A nanobody against the C-terminal helix of a Spirochaetaceae HPr protein

The surface this nanobody covers is a glutamate-rich helix near the end of the target chain, together with the short acidic tail that follows it. Nonpolar side chains lie among the charges, and the tail offers backbone groups for hydrogen bonding. The target is a phosphotransferase system HPr family protein from Spirochaetaceae. All structures and outcomes here are computed, and no affinity has been measured.

Target sequence: MITRELTVTNPKGIHVRPSGLLYKAALKHQSRIVLSKNGQQADCREIVMILALGAQQGDIITLQVEGPDEVEAAAEIEEIFSLNFMDTD

Starting nanobody: QVQLVESGGGLVQAGGSLRLSCAASGSISSINKMGWYRQAPGKQRELVATISTFGIIEYADSVKGRFTISRDNAKNTVYLQMNSLKPEDTAVYYCRHREKVGSTLEDYWGQGTQVTVSS

Co-folded model of the target and the binder:
Amino acid sequence: MITRELTVTNPKGIHVRPSGLLYKAALKHQSRIVLSKNGQQADCREIVMILALGAQQGDIITLQVEGPDEVEAAAEIEEIFSLNFMDTD
Amino acid sequence: QVQLVESGGGLVQAGGSLRLSCAASGSISSINKMGWYRQAPGKQRELVATISTFGIIEYADSVKGRFTISRDNAKNTVYLQMNSLKPEDTAVYYCRHREKVGSTLEDYWGQGTQVTVSS
């Protein structure tokens, strides 16, 4: 199992488009990908749970990834956060 | 520091194809995205396509289905295959490289390459 702390840096937070990126990444992988904020958990294979986190700029998100491809899956989620959810600005 | 070298622009007839290349060199972070923006005379610079190290792709609606972005991570090179070109695609195409360095995002731009599509 891989555990990381990630910071939401994009101004609008994790709204519909960022949630879609995380959801699509989760579908690529066999591993379970869970984001947590203040004890509230979101399985990234359920886009409504990601939206329900209500994550905003500056929030610290705990990433947990467990499964056969957990290293690759965690690295992809880390990339998405690091590049501000592929923001083109 | 990152330097960008663009190639592949030119003049082509409508309906034709071109392939752009952009190679990044220097001190390159493993977490980055590369892509293409374009600017026609009298217009604002606009997104064409981007691709991240993990292959996450975005296209402008105006080019979907006609343009294909790809990259070779070993060479830090991004390619744009432009098919079914239209006069409206005429612009200077700029390579953009964005990477995470510490806590900040760093932006690098190429010099631009002219693409001219004649009718």

Numbering runs sequentially along each chain, without an antibody scheme. At the start, the binder's CDR2 loop lies against target Glu79 and its neighbours, CDR1 spans helix and tail, and CDR3 and the framework hold the tail. Each round alters the working design, the best so far, and is compared with it. Substituted residues always belong to the binder.

In the first round, Phe54→Ser is predicted to impair binding. This CDR2 ring packs on target Ala75, Glu76 and Glu79, while its backbone hydrogen-bonds to Glu79. Serine could keep that bond but probably covers too little of the helix. The variant cannot be placed reliably, so its contacts are unknown.

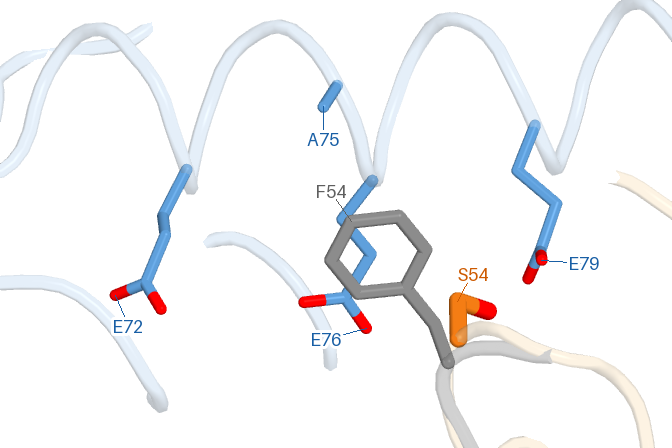
Phe54→Ser beside target Ala75, Glu76 and Glu79, with the old side chain gray, the new one orange and target residues blue. Throughout, dashed lines are the polar contacts of just the one model drawn; the text counts only contacts that most of the models share.

Phe54→Tyr with Ile56→Tyr comes out behind in the prediction. Ile56, also in CDR2, rests on target Ile80 and Met86. Tyrosine adds a hydroxyl at 54 and both bulk and polarity at 56. Either could disturb the packing, and no dependable structure shows which.

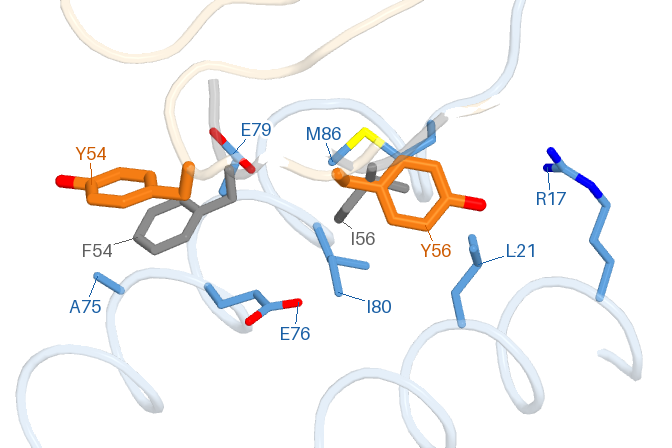
Phe54→Tyr and Ile56→Tyr near target Glu76, Glu79, Ile80 and Met86.

With Ser52→His, predicted binding is much weaker. This CDR2 serine hydrogen-bonds to target Glu79 and touches Met86. Histidine can also donate a hydrogen bond, but its ring may not fit where a small hydroxyl does.

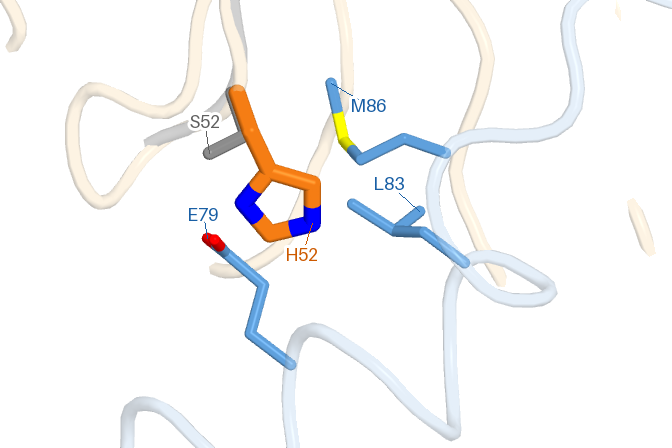
Ser52→His among target Glu79, Leu83 and Met86.

Ser52→Glu together with Arg98→Lys is far less likely to bind, by the model. The first puts an acid beside target Glu79. The second, in CDR3, keeps the charge but removes the guanidinium group of a residue that bonds to the backbone of target Asp87 and Asp89. Both are plausible costs.

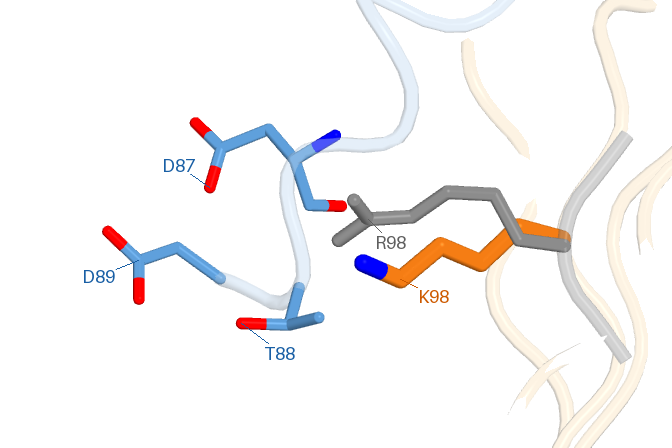
Arg98→Lys beside target Asp87, Thr88 and Asp89.

Lys100→Asn and Leu105→Arg, both in CDR3, are expected to reduce affinity sharply. Lys100 packs on target Ser82, and Leu105 on Leu83 and Asn84. Shortening one side chain and charging the other may spoil this packing, though the pose is too uncertain to tell.

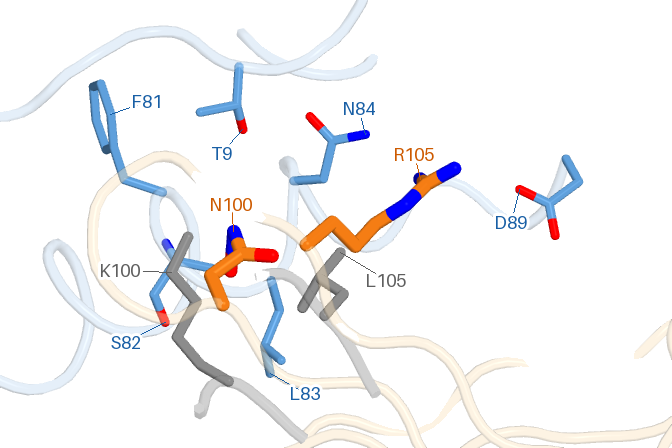
Lys100→Asn and Leu105→Arg near target Ser82, Leu83 and Asn84.

Ile56→Phe gives weaker predicted binding. The side chain stays hydrophobic, which suggests that shape matters against target Ile80 and Met86: a flat ring may sit less well than a compact, branched chain.

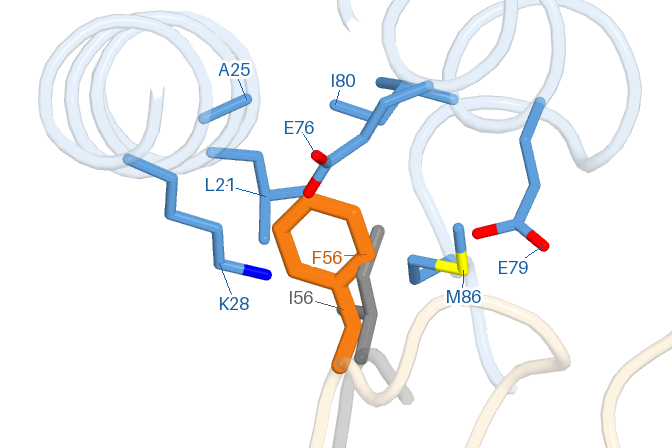
Ile56→Phe near target Leu21, Ile80 and Met86.

Asn32→Leu with Arg96→Ser falls far behind in the prediction. Asn32 in CDR1 only grazes target Glu79 and Leu83, whereas Arg96 in CDR3 hydrogen-bonds to the backbone of Thr88 and Asp89. Serine is unlikely to reach that far, although the change at 32 may also contribute.

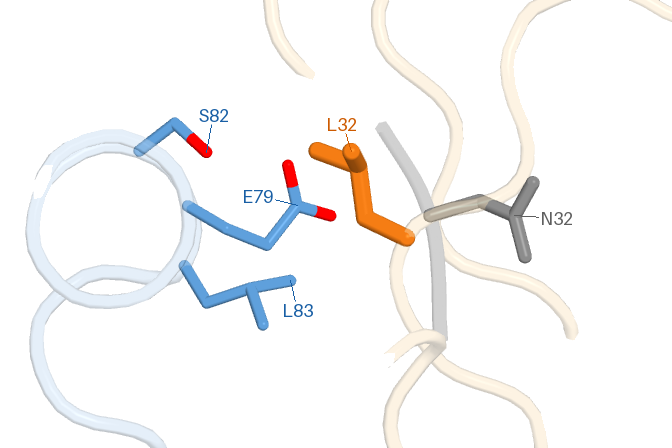
Asn32→Leu beside target Glu79, Ser82 and Leu83.

Ile56→Lys is predicted to impair binding severely. A positive charge might seem suited to an acidic target, but this position faces nonpolar Ile80 and Met86, where an amine would probably lose water without gaining a partner.

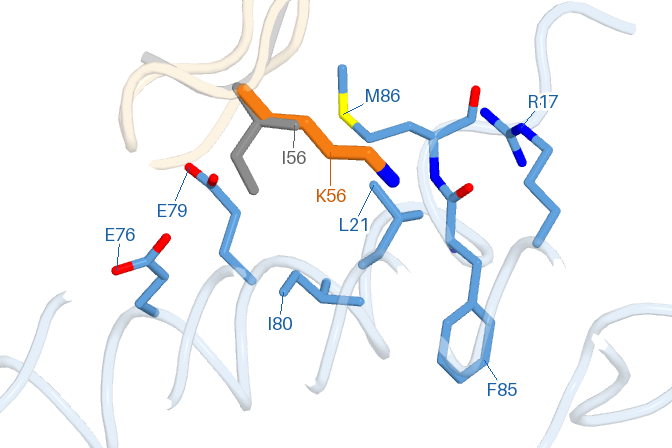
Ile56→Lys near target Glu79, Ile80 and Met86.

Lys33→Glu is expected to reduce affinity greatly. This CDR1 lysine packs on target Met86 and hydrogen-bonds to the backbone of Met86 and Asp87. Glutamate cannot donate those bonds, and the acidic tail probably repels it.

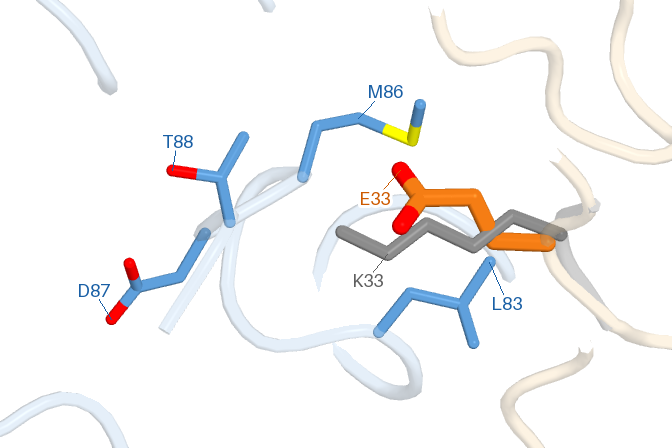
Lys33→Glu beside target Met86, Asp87 and Thr88.

Lys33→Arg with Lys100→Gln is less likely to bind, by the model. Arginine keeps the charge by the tail but has a broader tip, while glutamine removes the charge next to target Ser82. Their effects cannot be separated.

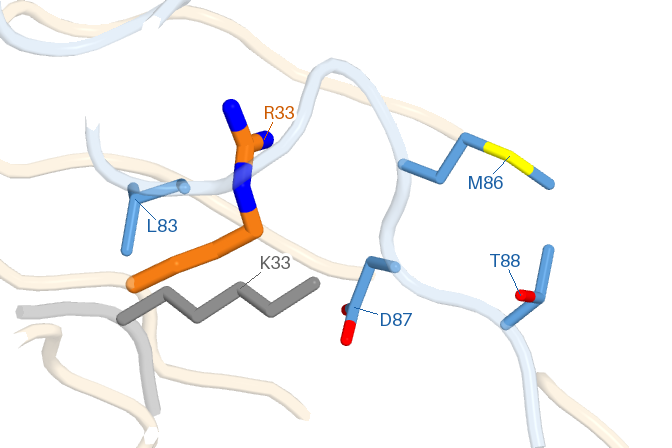
Lys33→Arg beside target Leu83, Met86 and Asp87.

Phe54→Gly comes out far behind in the prediction. Nothing remains of the side chain that covers target Ala75, Glu76 and Glu79, and glycine may also loosen the backbone that bonds to Glu79.

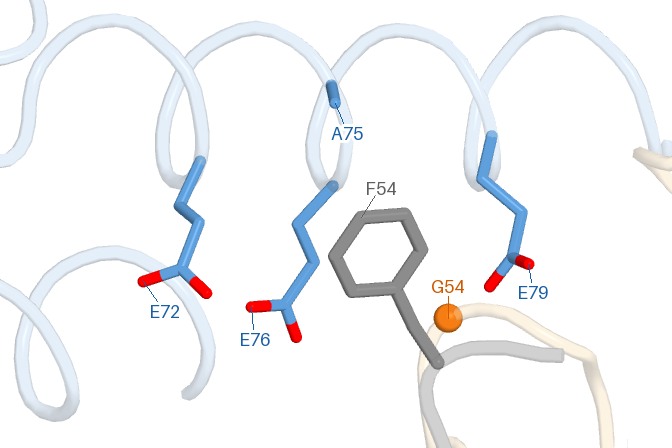
Phe54→Gly beside target Glu72, Ala75, Glu76 and Glu79.

For Ser52→Lys, predicted binding drops steeply. Lysine could in principle pair with target Glu79, yet it joins histidine and glutamate as an unfavorable replacement. All are larger than serine, so lack of room is the simplest inference.

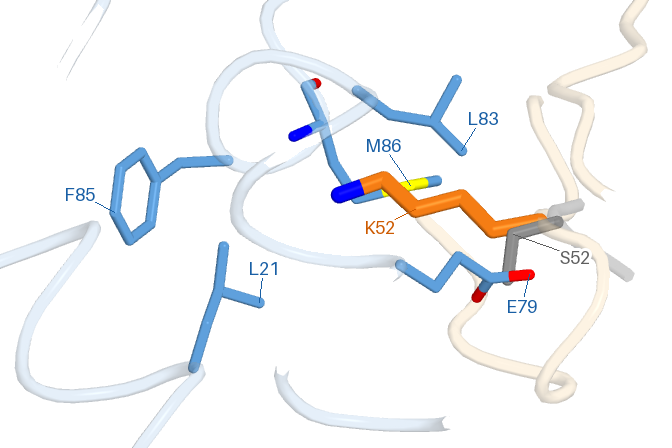
Ser52→Lys among target Glu79, Leu83 and Met86.

Asn32→Ser with Leu105→Phe is predicted to impair binding. Position 32 has little contact to lose, and position 105 brings a rigid ring toward target Leu83 and Asn84. With no trustworthy pose, the contacts leave the result unexplained.

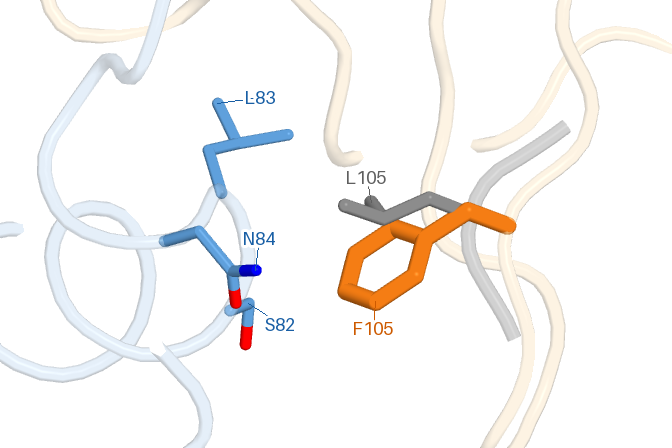
Leu105→Phe beside target Ser82, Leu83 and Asn84.

Thr53→Glu is expected to reduce affinity substantially. The backbone of this CDR2 threonine hydrogen-bonds to target Glu79, so the substitution probably brings like charges together. The working design is still the starting sequence.

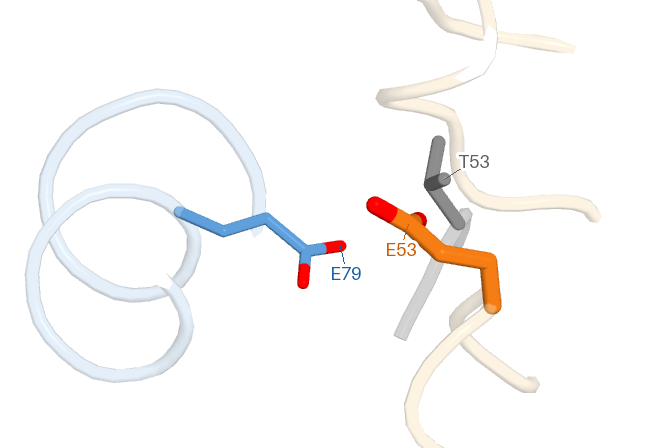
Thr53→Glu beside target Glu79.

Ile31→Met with Glu58→Ile comes out far ahead in the prediction. In CDR1, Ile31 packs on target Glu79, Ser82 and Leu83, whereas the longer methionine lies on Glu78 and Glu79. In CDR2, position 58 gives up a salt bridge with target Arg17 and packs on Asp87 instead. Elsewhere, binder Lys33 gains packing on Leu83, Arg98 loses its bond to the Asp87 backbone, and Leu105 leaves Asn84. Removing an acid may let the acidic tail settle differently, but neither substitution can be credited alone. Both enter the working design.

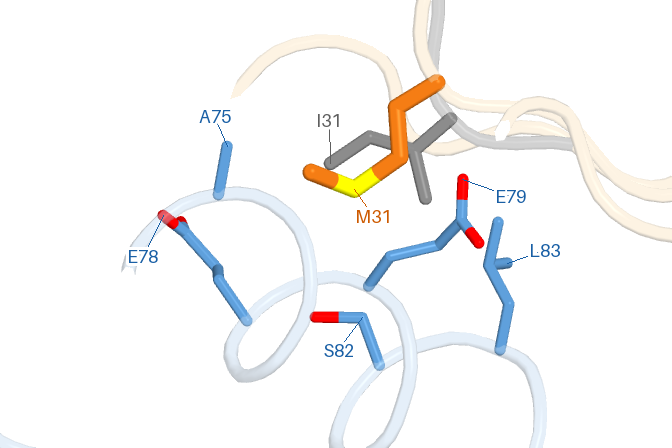
Ile31→Met beside target Glu78, Glu79, Ser82 and Leu83.

Ile58→His is predicted to improve binding further and is carried forward. Histidine packs on target Asp87 as isoleucine does, so the contacts do not explain the gain, though a polar ring may be a better neighbour for a carboxylate. In this design, binder Lys33 forms a salt bridge with Asp87, packs on Leu83 and bonds to its backbone. The backbone of binder Phe54 bonds to target Lys28 as well as Glu79.

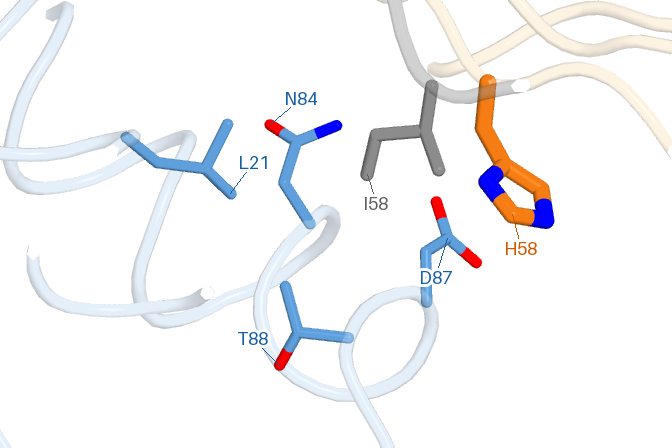
Ile58→His near target Asn84, Asp87 and Thr88.

Lys33→Arg with Phe54→Ile makes predicted binding much weaker. Arginine could still pair with target Asp87 but may fit poorly against Leu83, and isoleucine offers the helix less surface than the ring. No convincing pose emerges to distinguish these possibilities.

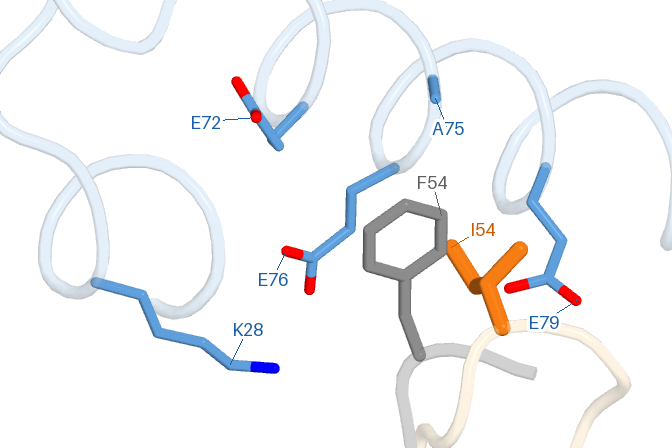
Phe54→Ile near target Lys28, Ala75, Glu76 and Glu79.

Lys33→Trp with Phe54→Asp is much less likely to bind, by the model. Tryptophan cannot form the salt bridge with target Asp87, and aspartate puts a negative charge by Glu76 and Glu79. Either change could be costly.

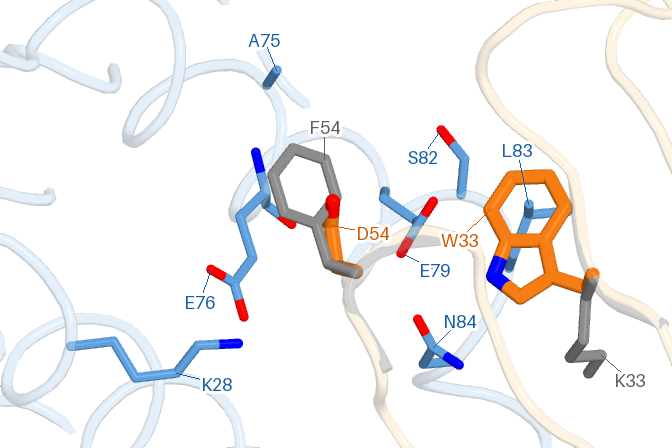
Lys33→Trp and Phe54→Asp near target Glu76, Glu79 and Leu83.

Phe54→Ile alone falls far behind in the prediction, so it suffices for a large loss without Lys33→Arg. Hydrophobicity is apparently not enough here, and the flat ring probably matches target Ala75, Glu76 and Glu79 better than a branched chain.

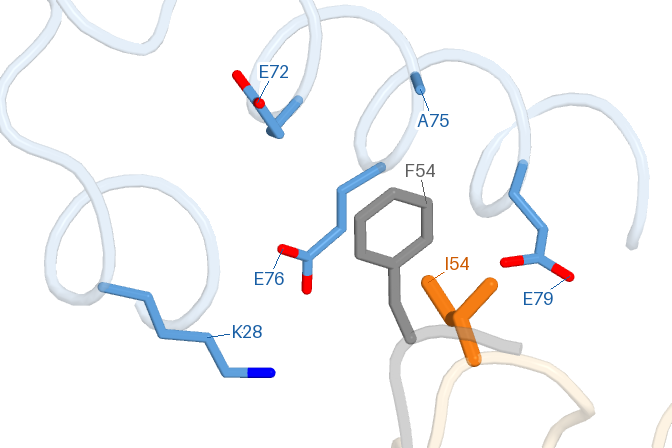
Phe54→Ile beside target Glu72, Ala75, Glu76 and Glu79.

The best design carries Ile31→Met, Glu58→His and no other change. It comes out far ahead of the start in the prediction, with a confidently modelled interface.

Final nanobody: QVQLVESGGGLVQAGGSLRLSCAASGSISSMNKMGWYRQAPGKQRELVATISTFGIIHYADSVKGRFTISRDNAKNTVYLQMNSLKPEDTAVYYCRHREKVGSTLEDYWGQGTQVTVSS

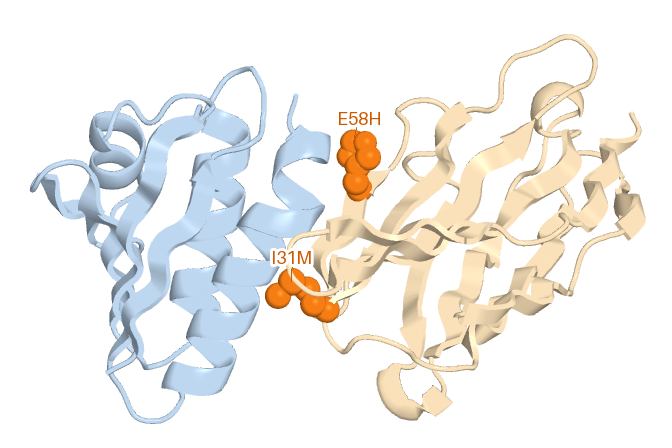
The final complex, with the target pale blue, the binder pale orange and side chains that differ from the start as orange spheres.

The predictions favor a binder organized around target Glu79, which hydrogen-bonds with Ser52, Thr53 and the backbone of Phe54. They favor a small hydroxyl side chain at 52, no acid at 53, phenylalanine over the helix at 54, and a compact aliphatic residue at 56, where isoleucine now packs on target Ile80 and Asn84. Target Asp87 is a second anchor, met by the positive charge of Lys33 and the ring of His58. Binder Met31 covers target Glu78, Glu79 and Leu83, and Lys100 packs on and bonds to Ser82, although neither position is tested alone.

The predictions disfavor acids facing the helix or tail, larger residues at 52, smaller ones at 54, and rings or a positive charge at 56. Even on this acidic surface, they favor a positive side chain only where it has room and a partner within reach.